# Mutating a nanobody against sirohydrochlorin cobaltochelatase

The target is sirohydrochlorin cobaltochelatase from Planctomycetota: MQWLHDDTGTDSLGIVLIAHGSRRQSANEELERVAEGLRSRGFGCVVPSYLELAHPLIVEGGDICVTRGAKTILLLPYFLSSGRHVAEDLERARKELQERYADKVFLLAGPLGPHSLLVDILQQRVAEALVERDHISTSAQVD

The starting nanobody is: QVQLQESGGGLVQPGGSLRLSCAASGTGAGLYSAGWYRQAPGKERELVASISRRGKIDYAESVEGRFTISRDNVKNTLYLQMNSLKPEDTAMYYCRDYETLSWGQGTQVTVSS

Computed backbone of the complex, before any changes:
């Protein structure tokens, strides 16, 4: 049981889920799927947001969370790692939102990596590729 | 349930103008943070214009100076005024409400002689 029911904590939490952004909407659709995954796990306010090139931008995402009644807003990067410029941009956005809404709490999470679950994902990818190699070999023999 | 309904598309000659509307209805819909997108045949859907709740506006380079996004917060309606239309503006146009993540059904704009 990784998440115990608690109406007071999760009901007031907003998540600004952050990717780099692309002008091509199809490239931004992965983040929307991840956001829906978080919602299905009980996070009622998850707003896909972008560093650049797509909307909403991070500060807009924070504004949306506040409008939805969030009292704690987490800036949650969907990156494997953050370079110095990205990390600085994220902290700048957090500070701007915190200044704009003095009565709210704005937090910034770290990037996805390093994390042991990422190694588990890579192991699955290896297994998937080896199955595909076997299907390719079998198809070449039969065809 | 949020519903977005676009209108105002049609056939127009090069150099002409159209005004698209997107009306929002249902719980939570307001188009306060929203945008217009388009998808031409054989191309990916792309952002055309966006407006934030605080009024910040952004345009694609290909339409800047010719298109104007606006909204009416009383009517919960988003607009796209399209002037000096070109054949390359031919596409299905969609609105999106960023607060509900809803898409409209689209309205066709065709620019041809």
């Amino acid at each position: 049981m990784q998440w115990l029911h608690d109406d007071t904590g999760t009901d007031s939490l907003g998540i600004v889920l952050i990717a780099h952004g692309s002008r091509r909407q199809s490239a931004n659709e992965e983040l929307e799927r991840v956001a829906e995954g978080l919602r299905s796990r009980g996070f009622g306010c998850v707003v896909p947001s972008y560093l650049e090139l797509a909307h909403p931008l991070i500060v807009e995402g924070g504004d949306i969370c506040v409008t939805r009644g969030a009292k704690t807003i987490l800036l949650l990067p969907y990156f494997l790692s953050s370079g110095r410029h990205v990390a600085e941009d994220l902290e700048r956005a957090r500070k701007e939102l915190q200044e704009r809404y003095a009565d709210k709490v704005f937090l910034l999470a770290g990037p996805l990596g390093p994390h042991s679950l990422l190694v588990d994902i890579l192991q699955q990818r290896v297994a998937e590729a080896l199955v595909e190699r076997d299907h390719i070999s079998t198809s070449a023999q039969v065809d | 349930q949020v519903q977005l309904q676009e209108s105002g598309g049609g056939l127009v000659q090069p150099g002409g103008s159209l005004r698209l509307s997107c009306a929002a209805s249902g719980t939570g819909a307001g188009l306060y943070s929203a945008g217009w997108y388009r998808q031409a045949p054989g191309k990916e859907r792309e952002l055309v214009a966006s407006i934030s709740r605080r009024g910040k506006i952004d345009y694609a380079e290909s339409v800047e100076g010719r298109f104007t996004i606006s909204r009416d917060n009383v009517k919960n309606t988003l607009y796209l005024q399209m002037n000096s239309l070109k054949p390359e503006d031919t596409a299905m146009y969609y609105c999106r409400d960023y607060e509900t993540l809803s898409w409209g059904q689209g309205t066709q704009v065709t620019v041809s002689s």

The site on the target takes in helical residues such as Gln25, Glu32, Glu60, Asp63, Ile64, Thr67, Arg68 and Arg100, along with Pro48 in a strand and His55 and Pro56 in a loop. The nanobody meets it mainly through CDR2 and CDR3, with some help from the framework. Residues are numbered sequentially along each chain, not by an antibody scheme.

Every structure and binding change here is computed, and none is measured. Each mutant is built on the best design so far, the incumbent, and compared with it.

## Y98H

With Y98H in CDR3, predicted binding is much weaker. The binder's Tyr98 lies against the target's His55 and Pro56, whereas the histidine mutant has no reliable docked position. A broad aromatic ring suits histidine and proline neighbors, and the smaller, more polar imidazole probably covers them less well.

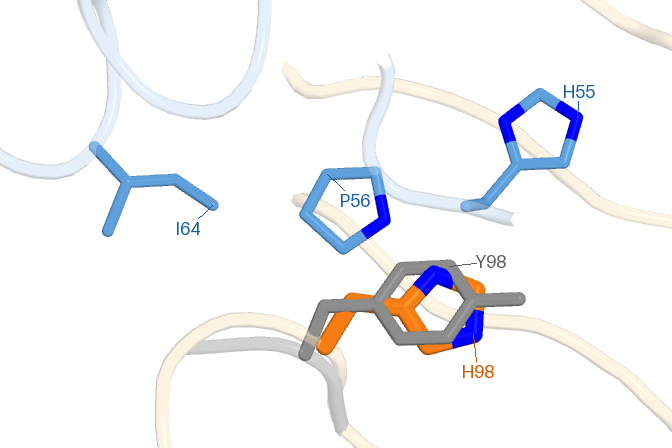
Y98H overlaid on the earlier pose, with the old side chain gray, the new one orange, and the target's His55, Pro56 and Ile64 blue. These views use one predicted model apiece and draw its polar contacts as dashes; the text counts only contacts that most of the models share.

## D58R

The CDR2 mutation D58R is strongly disfavored by the calculation. The binder's Asp58 touches the target's His55 and hydrogen-bonds to it, but with arginine the complex cannot be placed with confidence. A long, positive side chain is plausibly a poor substitute for a short hydrogen-bond acceptor.

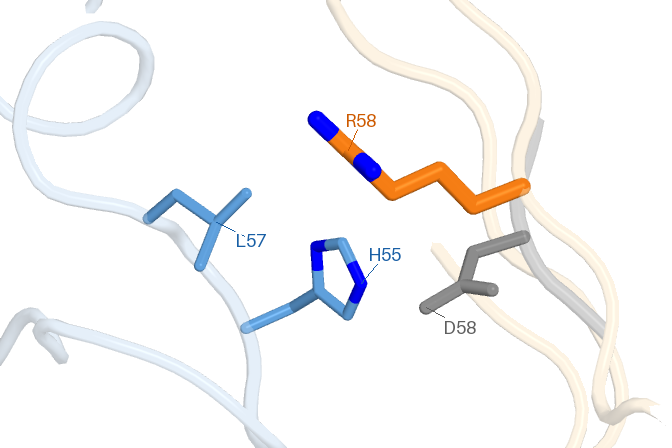
D58R with the target's His55 and Leu57.

## R54S and D58N

Together, R54S and D58N are predicted to diminish binding sharply. The binder's Arg54 forms a salt bridge with the target's Asp63, hydrogen-bonds to Tyr101 and rests against Arg100 despite their shared charge. Serine lacks that reach, while asparagine neutralizes the binder's Asp58. No dependable pose emerges, and either mutation could be responsible.

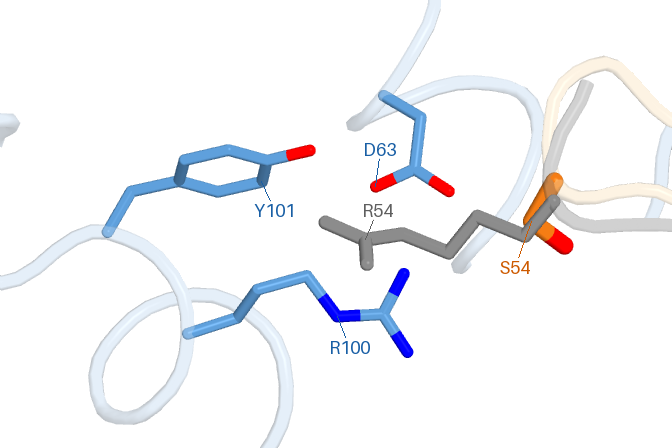
R54S with the target's Asp63, Arg100 and Tyr101.

## S33K

Predicted binding is far weaker with S33K in CDR1. The binder's Ser33 only grazes the target's Ile64, yet lysine here leaves the docking uncertain. There may be too little room for a long, charged side chain beside that hydrophobic residue.

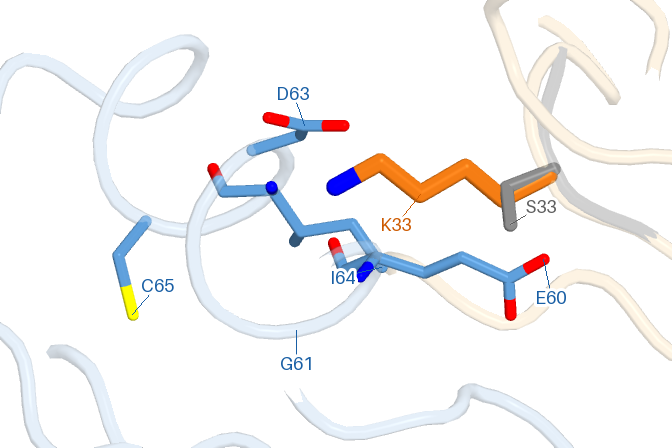
S33K overlaid on the earlier pose, with the target's Glu60, Gly61, Asp63, Ile64 and Cys65.

## S52E

S52E, in CDR2, is predicted to boost binding. The binder's Ser52 sits against the target's Glu60, and glutamate keeps that contact while bringing two negative charges close together. That would normally be a cost, so the contacts do not explain the gain. This mutant becomes the incumbent.

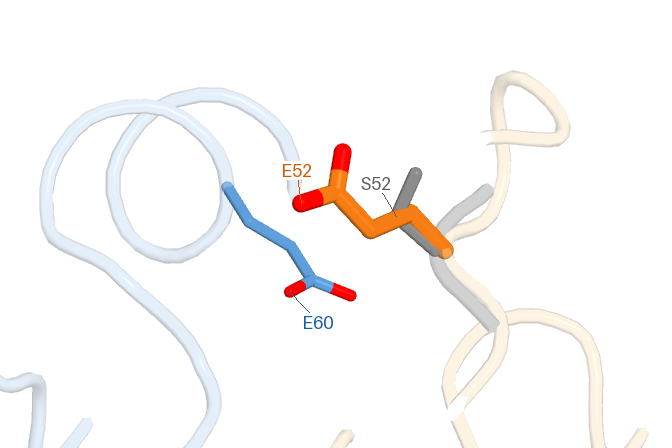
S52E with the target's Glu60.

## E99P

The calculation heavily disfavors E99P on the new incumbent. The binder's Glu99, in CDR3, leans on the target's Ile64, while the proline mutant finds no convincing pose. Proline restricts the backbone, and the loop may be unable to accommodate that in this arrangement of the interface.

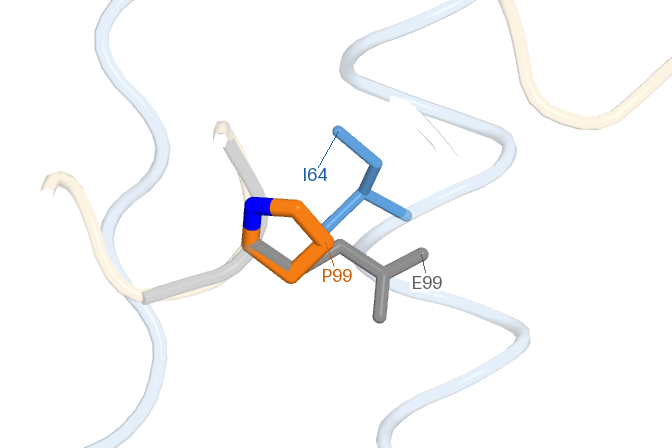
E99P overlaid on the earlier pose, with the target's Ile64.

## R54I and Y98R

Combining R54I with Y98R makes predicted binding much weaker, and the binding mode becomes unclear. Isoleucine replaces the binder arginine that lies along the target's Arg100, and arginine replaces the ring over the target's His55 and Pro56. Removing a like-charge pair might seem helpful, but the effect of R54I cannot be separated from the loss of the tyrosine.

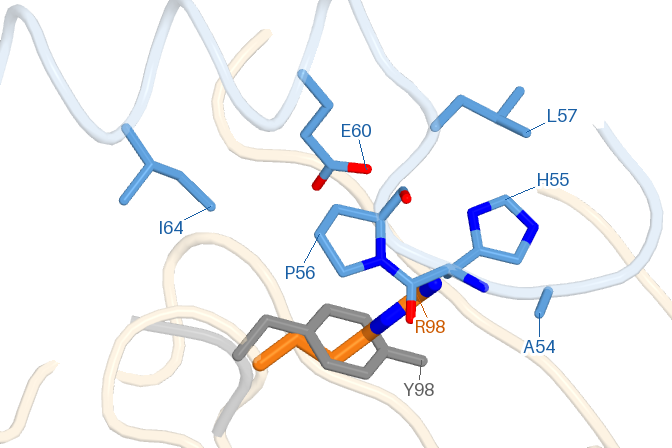
Y98R overlaid on the earlier pose, with target residues including His55, Pro56, Glu60 and Ile64.

## E52L and E99L

The pair E52L and E99L is predicted to diminish binding greatly. These binder glutamates touch the target's Glu60 and Ile64, respectively. On paper, leucines would relieve a repulsion at the first and offer a hydrophobic partner to the second. The modelled complex is nonetheless unreliable, and the loss cannot be pinned on either position.

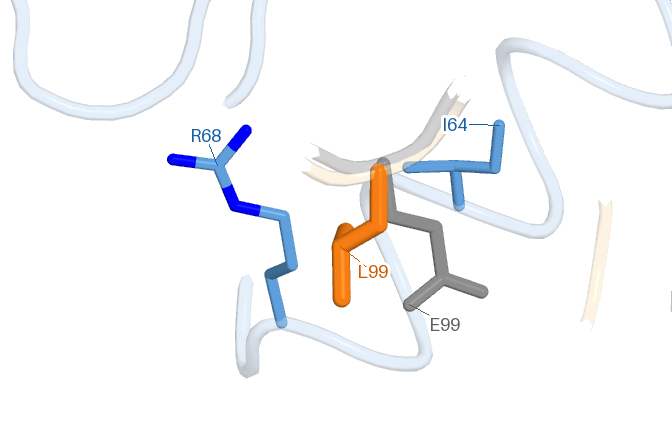
E99L overlaid on the earlier pose, with the target's Ile64 and Arg68.

## R53K

With R53K in CDR2, predicted binding is weaker. The binder's Arg53 rests on the target's Thr67, and lysine makes a hydrogen bond to that residue instead. Elsewhere, the binder's Asp58 stops packing against the target's His55. A new hydrogen bond need not be a net gain, perhaps because it comes at the expense of surface contact.

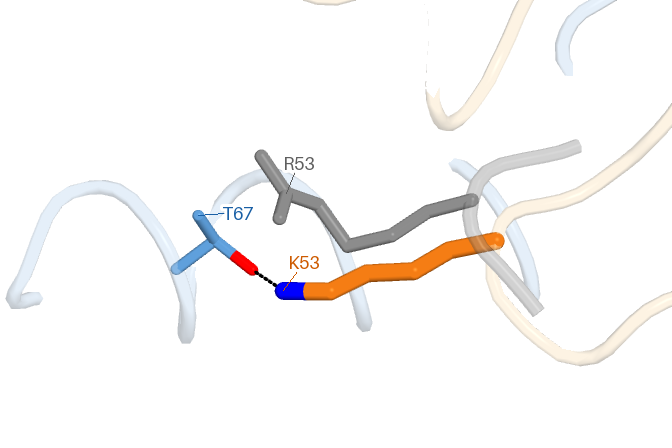
R53K with the target's Thr67.

## R53Q and E99D

R53Q together with E99D is strongly disfavored by the calculation. Both shorten a binder side chain, one that meets the target's Thr67 and one that meets its Ile64, and glutamine also removes a charge. The mutant has no well-defined pose, so it is unclear which change matters. The incumbent still carries only S52E.

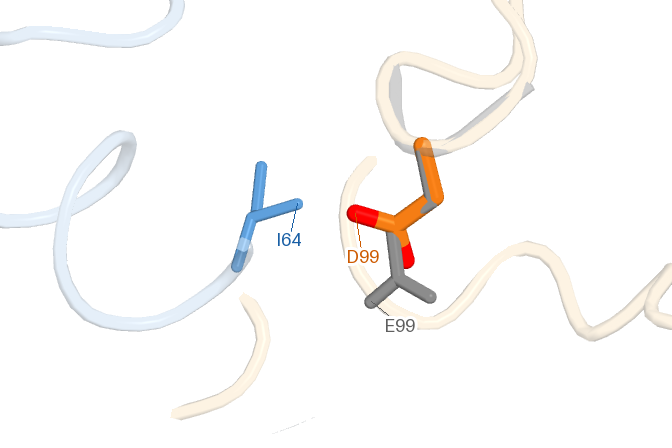
E99D overlaid on the earlier pose, with the target's Ile64.

## S50V and R53S

Predicted binding is stronger with S50V and R53S, both in CDR2. The binder's Val50 keeps serine's packing against the target's His55 but gives up the hydrogen bond. Its Ser53 leaves the target's Thr67 and hydrogen-bonds to Glu60, through both backbone and side chain. The binder's Ser33 also comes to touch that glutamate, while its Asp58 loses packing on His55.

A small hydroxyl suits a carboxylate, and valine offers a nonpolar surface to a histidine ring. Either could account for the gain, since neither is tested alone. Both are carried into the new incumbent.

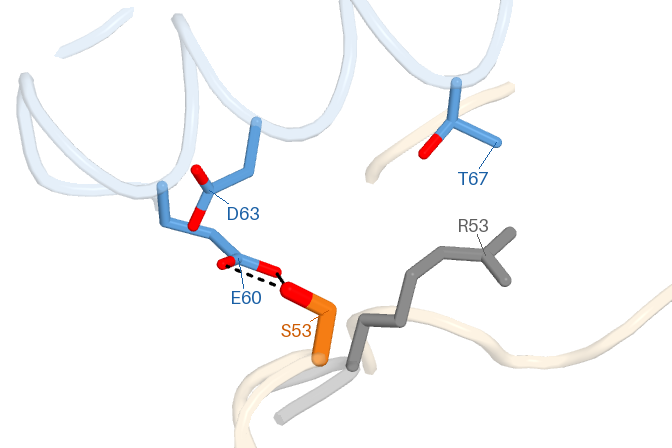
R53S with the target's Glu60, Asp63 and Thr67.

## E99P with Val50 and Ser53

On this background, E99P is favored by the calculation. The binder's Glu99 now touches the target's Arg68 as well as Ile64. Proline keeps the Ile64 contact and hydrogen-bonds to Arg68 through its backbone. The binder's Leu101 gains contact with the target's Glu32, while its Ser33 no longer packs on Glu60.

The same mutation fared very poorly before S50V and R53S. Those changes may have shifted the nanobody so that a rigid, nonpolar proline fits against the helix. Pro99 joins the incumbent, a reminder that a mutation's effect depends on the sequence around it.

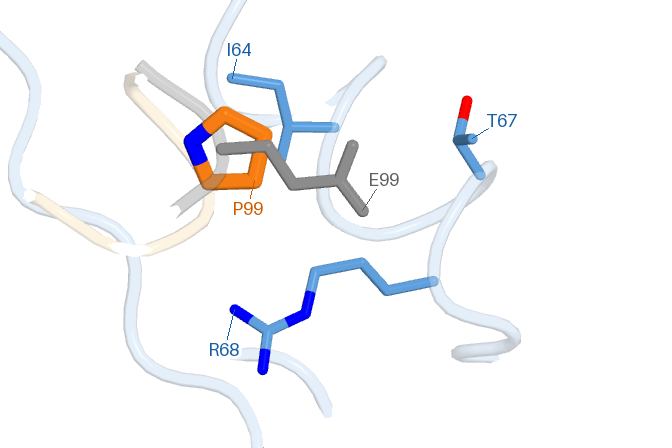
E99P with the target's Ile64, Thr67 and Arg68.

## E52H

E52H is predicted to diminish binding by a wide margin. The binder's His52 still touches the target's Glu60, and the like-charge pairing is gone, so the contacts offer no explanation. Glutamate has now outperformed both serine and histidine here, despite the apparent repulsion.

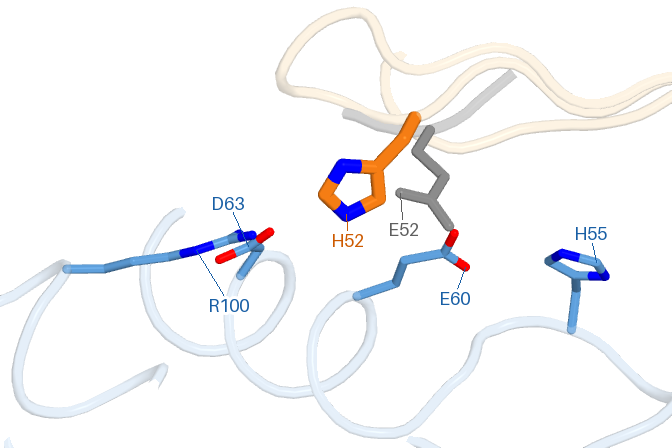
E52H with the target's His55, Glu60, Asp63 and Arg100.

## R54W

Predicted binding falls steeply with R54W. In the incumbent, the binder's Arg54 lies against the target's Asp63 and Arg100, but with tryptophan no trustworthy pose is found. This single mutation suggests that bulk cannot replace a flexible, positive side chain next to the aspartate.

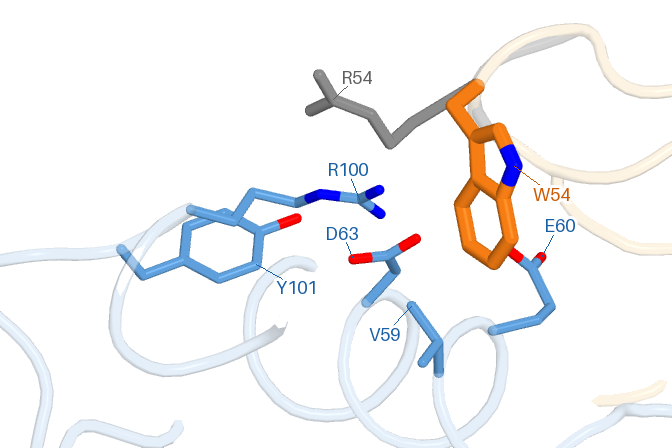
R54W overlaid on the earlier pose, with target residues including Asp63, Arg100 and Tyr101.

## Y98V

The calculation strongly disfavors Y98V. Replacing the binder's tyrosine with valine removes the ring from the target's His55 and Pro56 and leaves the docking in doubt. Taken with Y98H, this suggests that neither a small ring nor a small hydrophobic group supplies enough surface.

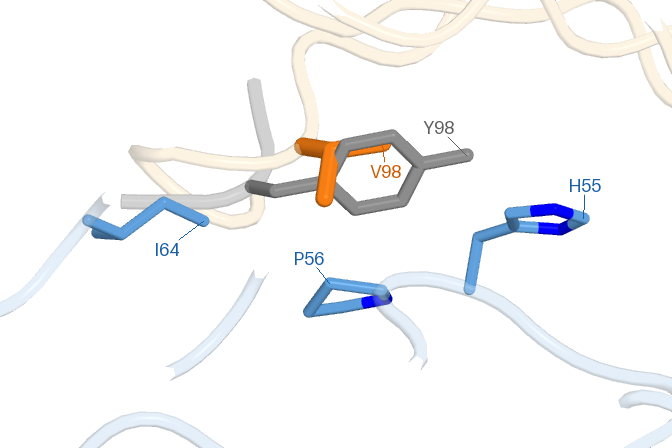
Y98V with the target's His55, Pro56 and Ile64.

## Y32V

Y32V, in CDR1, leaves predicted binding about the same. The binder's Tyr32 touches the target's Thr67, whereas valine makes no lasting contact with the target. That interaction therefore seems to contribute little. With no clear gain, the incumbent keeps its tyrosine.

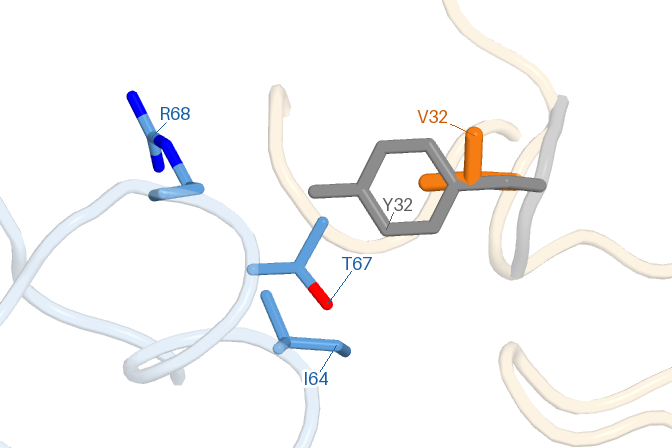
Y32V with the target's Ile64, Thr67 and Arg68.

## R54D and P99L

With R54D and P99L, predicted binding is far weaker, and the pose is unresolved. Aspartate could attract the target's Arg100, but it is short and would bring negative charge toward Asp63. Leucine removes the binder's proline beside the target's Ile64 and Arg68. Either or both may be at fault.

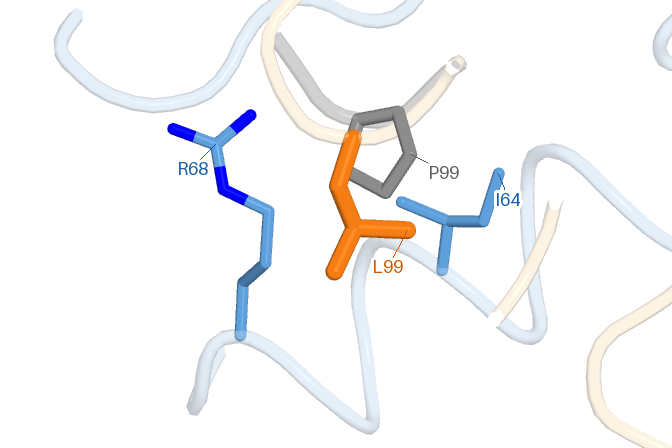
P99L overlaid on the earlier pose, with the target's Ile64 and Arg68.

## The resulting design

The best design carries S50V, S52E, R53S and E99P: QVQLQESGGGLVQPGGSLRLSCAASGTGAGLYSAGWYRQAPGKERELVAVIESRGKIDYAESVEGRFTISRDNVKNTLYLQMNSLKPEDTAMYYCRDYPTLSWGQGTQVTVSS

Its predicted binding is much stronger than that of the starting nanobody, and its interface is modelled with confidence.

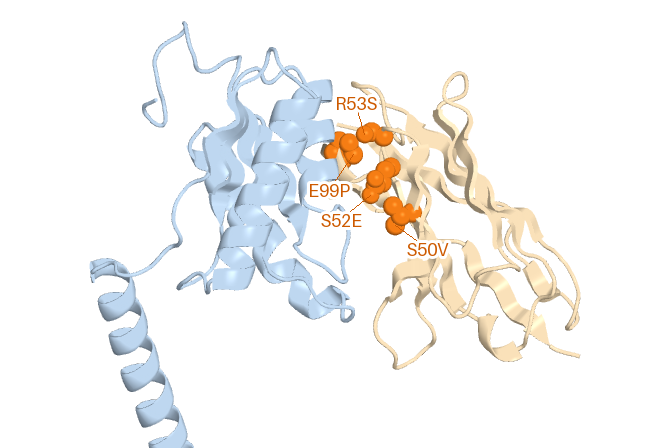
The final complex, with the target pale blue, the binder pale orange and the side chains that differ from the start shown as orange spheres.

## What this target wants from a binder

The predictions favor a broad aromatic ring, tyrosine, at binder position 98 over the target's His55 and Pro56, and arginine at binder position 54 beside the target's Asp63 and Arg100. Every mutant that replaces either fares much worse, although some carry a second mutation.

Around the target's Glu60, they favor small hydroxyl side chains at binder positions 33 and 53 and, unexpectedly, glutamate at 52. Ser53 earns its place only as a pair with Val50, which sits on the target's His55. With that pair present, proline is preferred at binder position 99, against the target's Ile64 and Arg68.

Other modelled contacts persist without being tested: binder Arg96 with target Glu32, binder Leu101 with target Pro48, binder Trp103 with target Gln25, and binder Glu44 with target Ser26. The binder's Tyr32 appears replaceable.

The calculations argue against lysine at binder positions 33 and 53, arginine at 58, histidine at 52, tryptophan at 54 and smaller side chains at 98. They also caution against removing a like-charge pair on sight, or dismissing a mutation for good after trying it on a single background.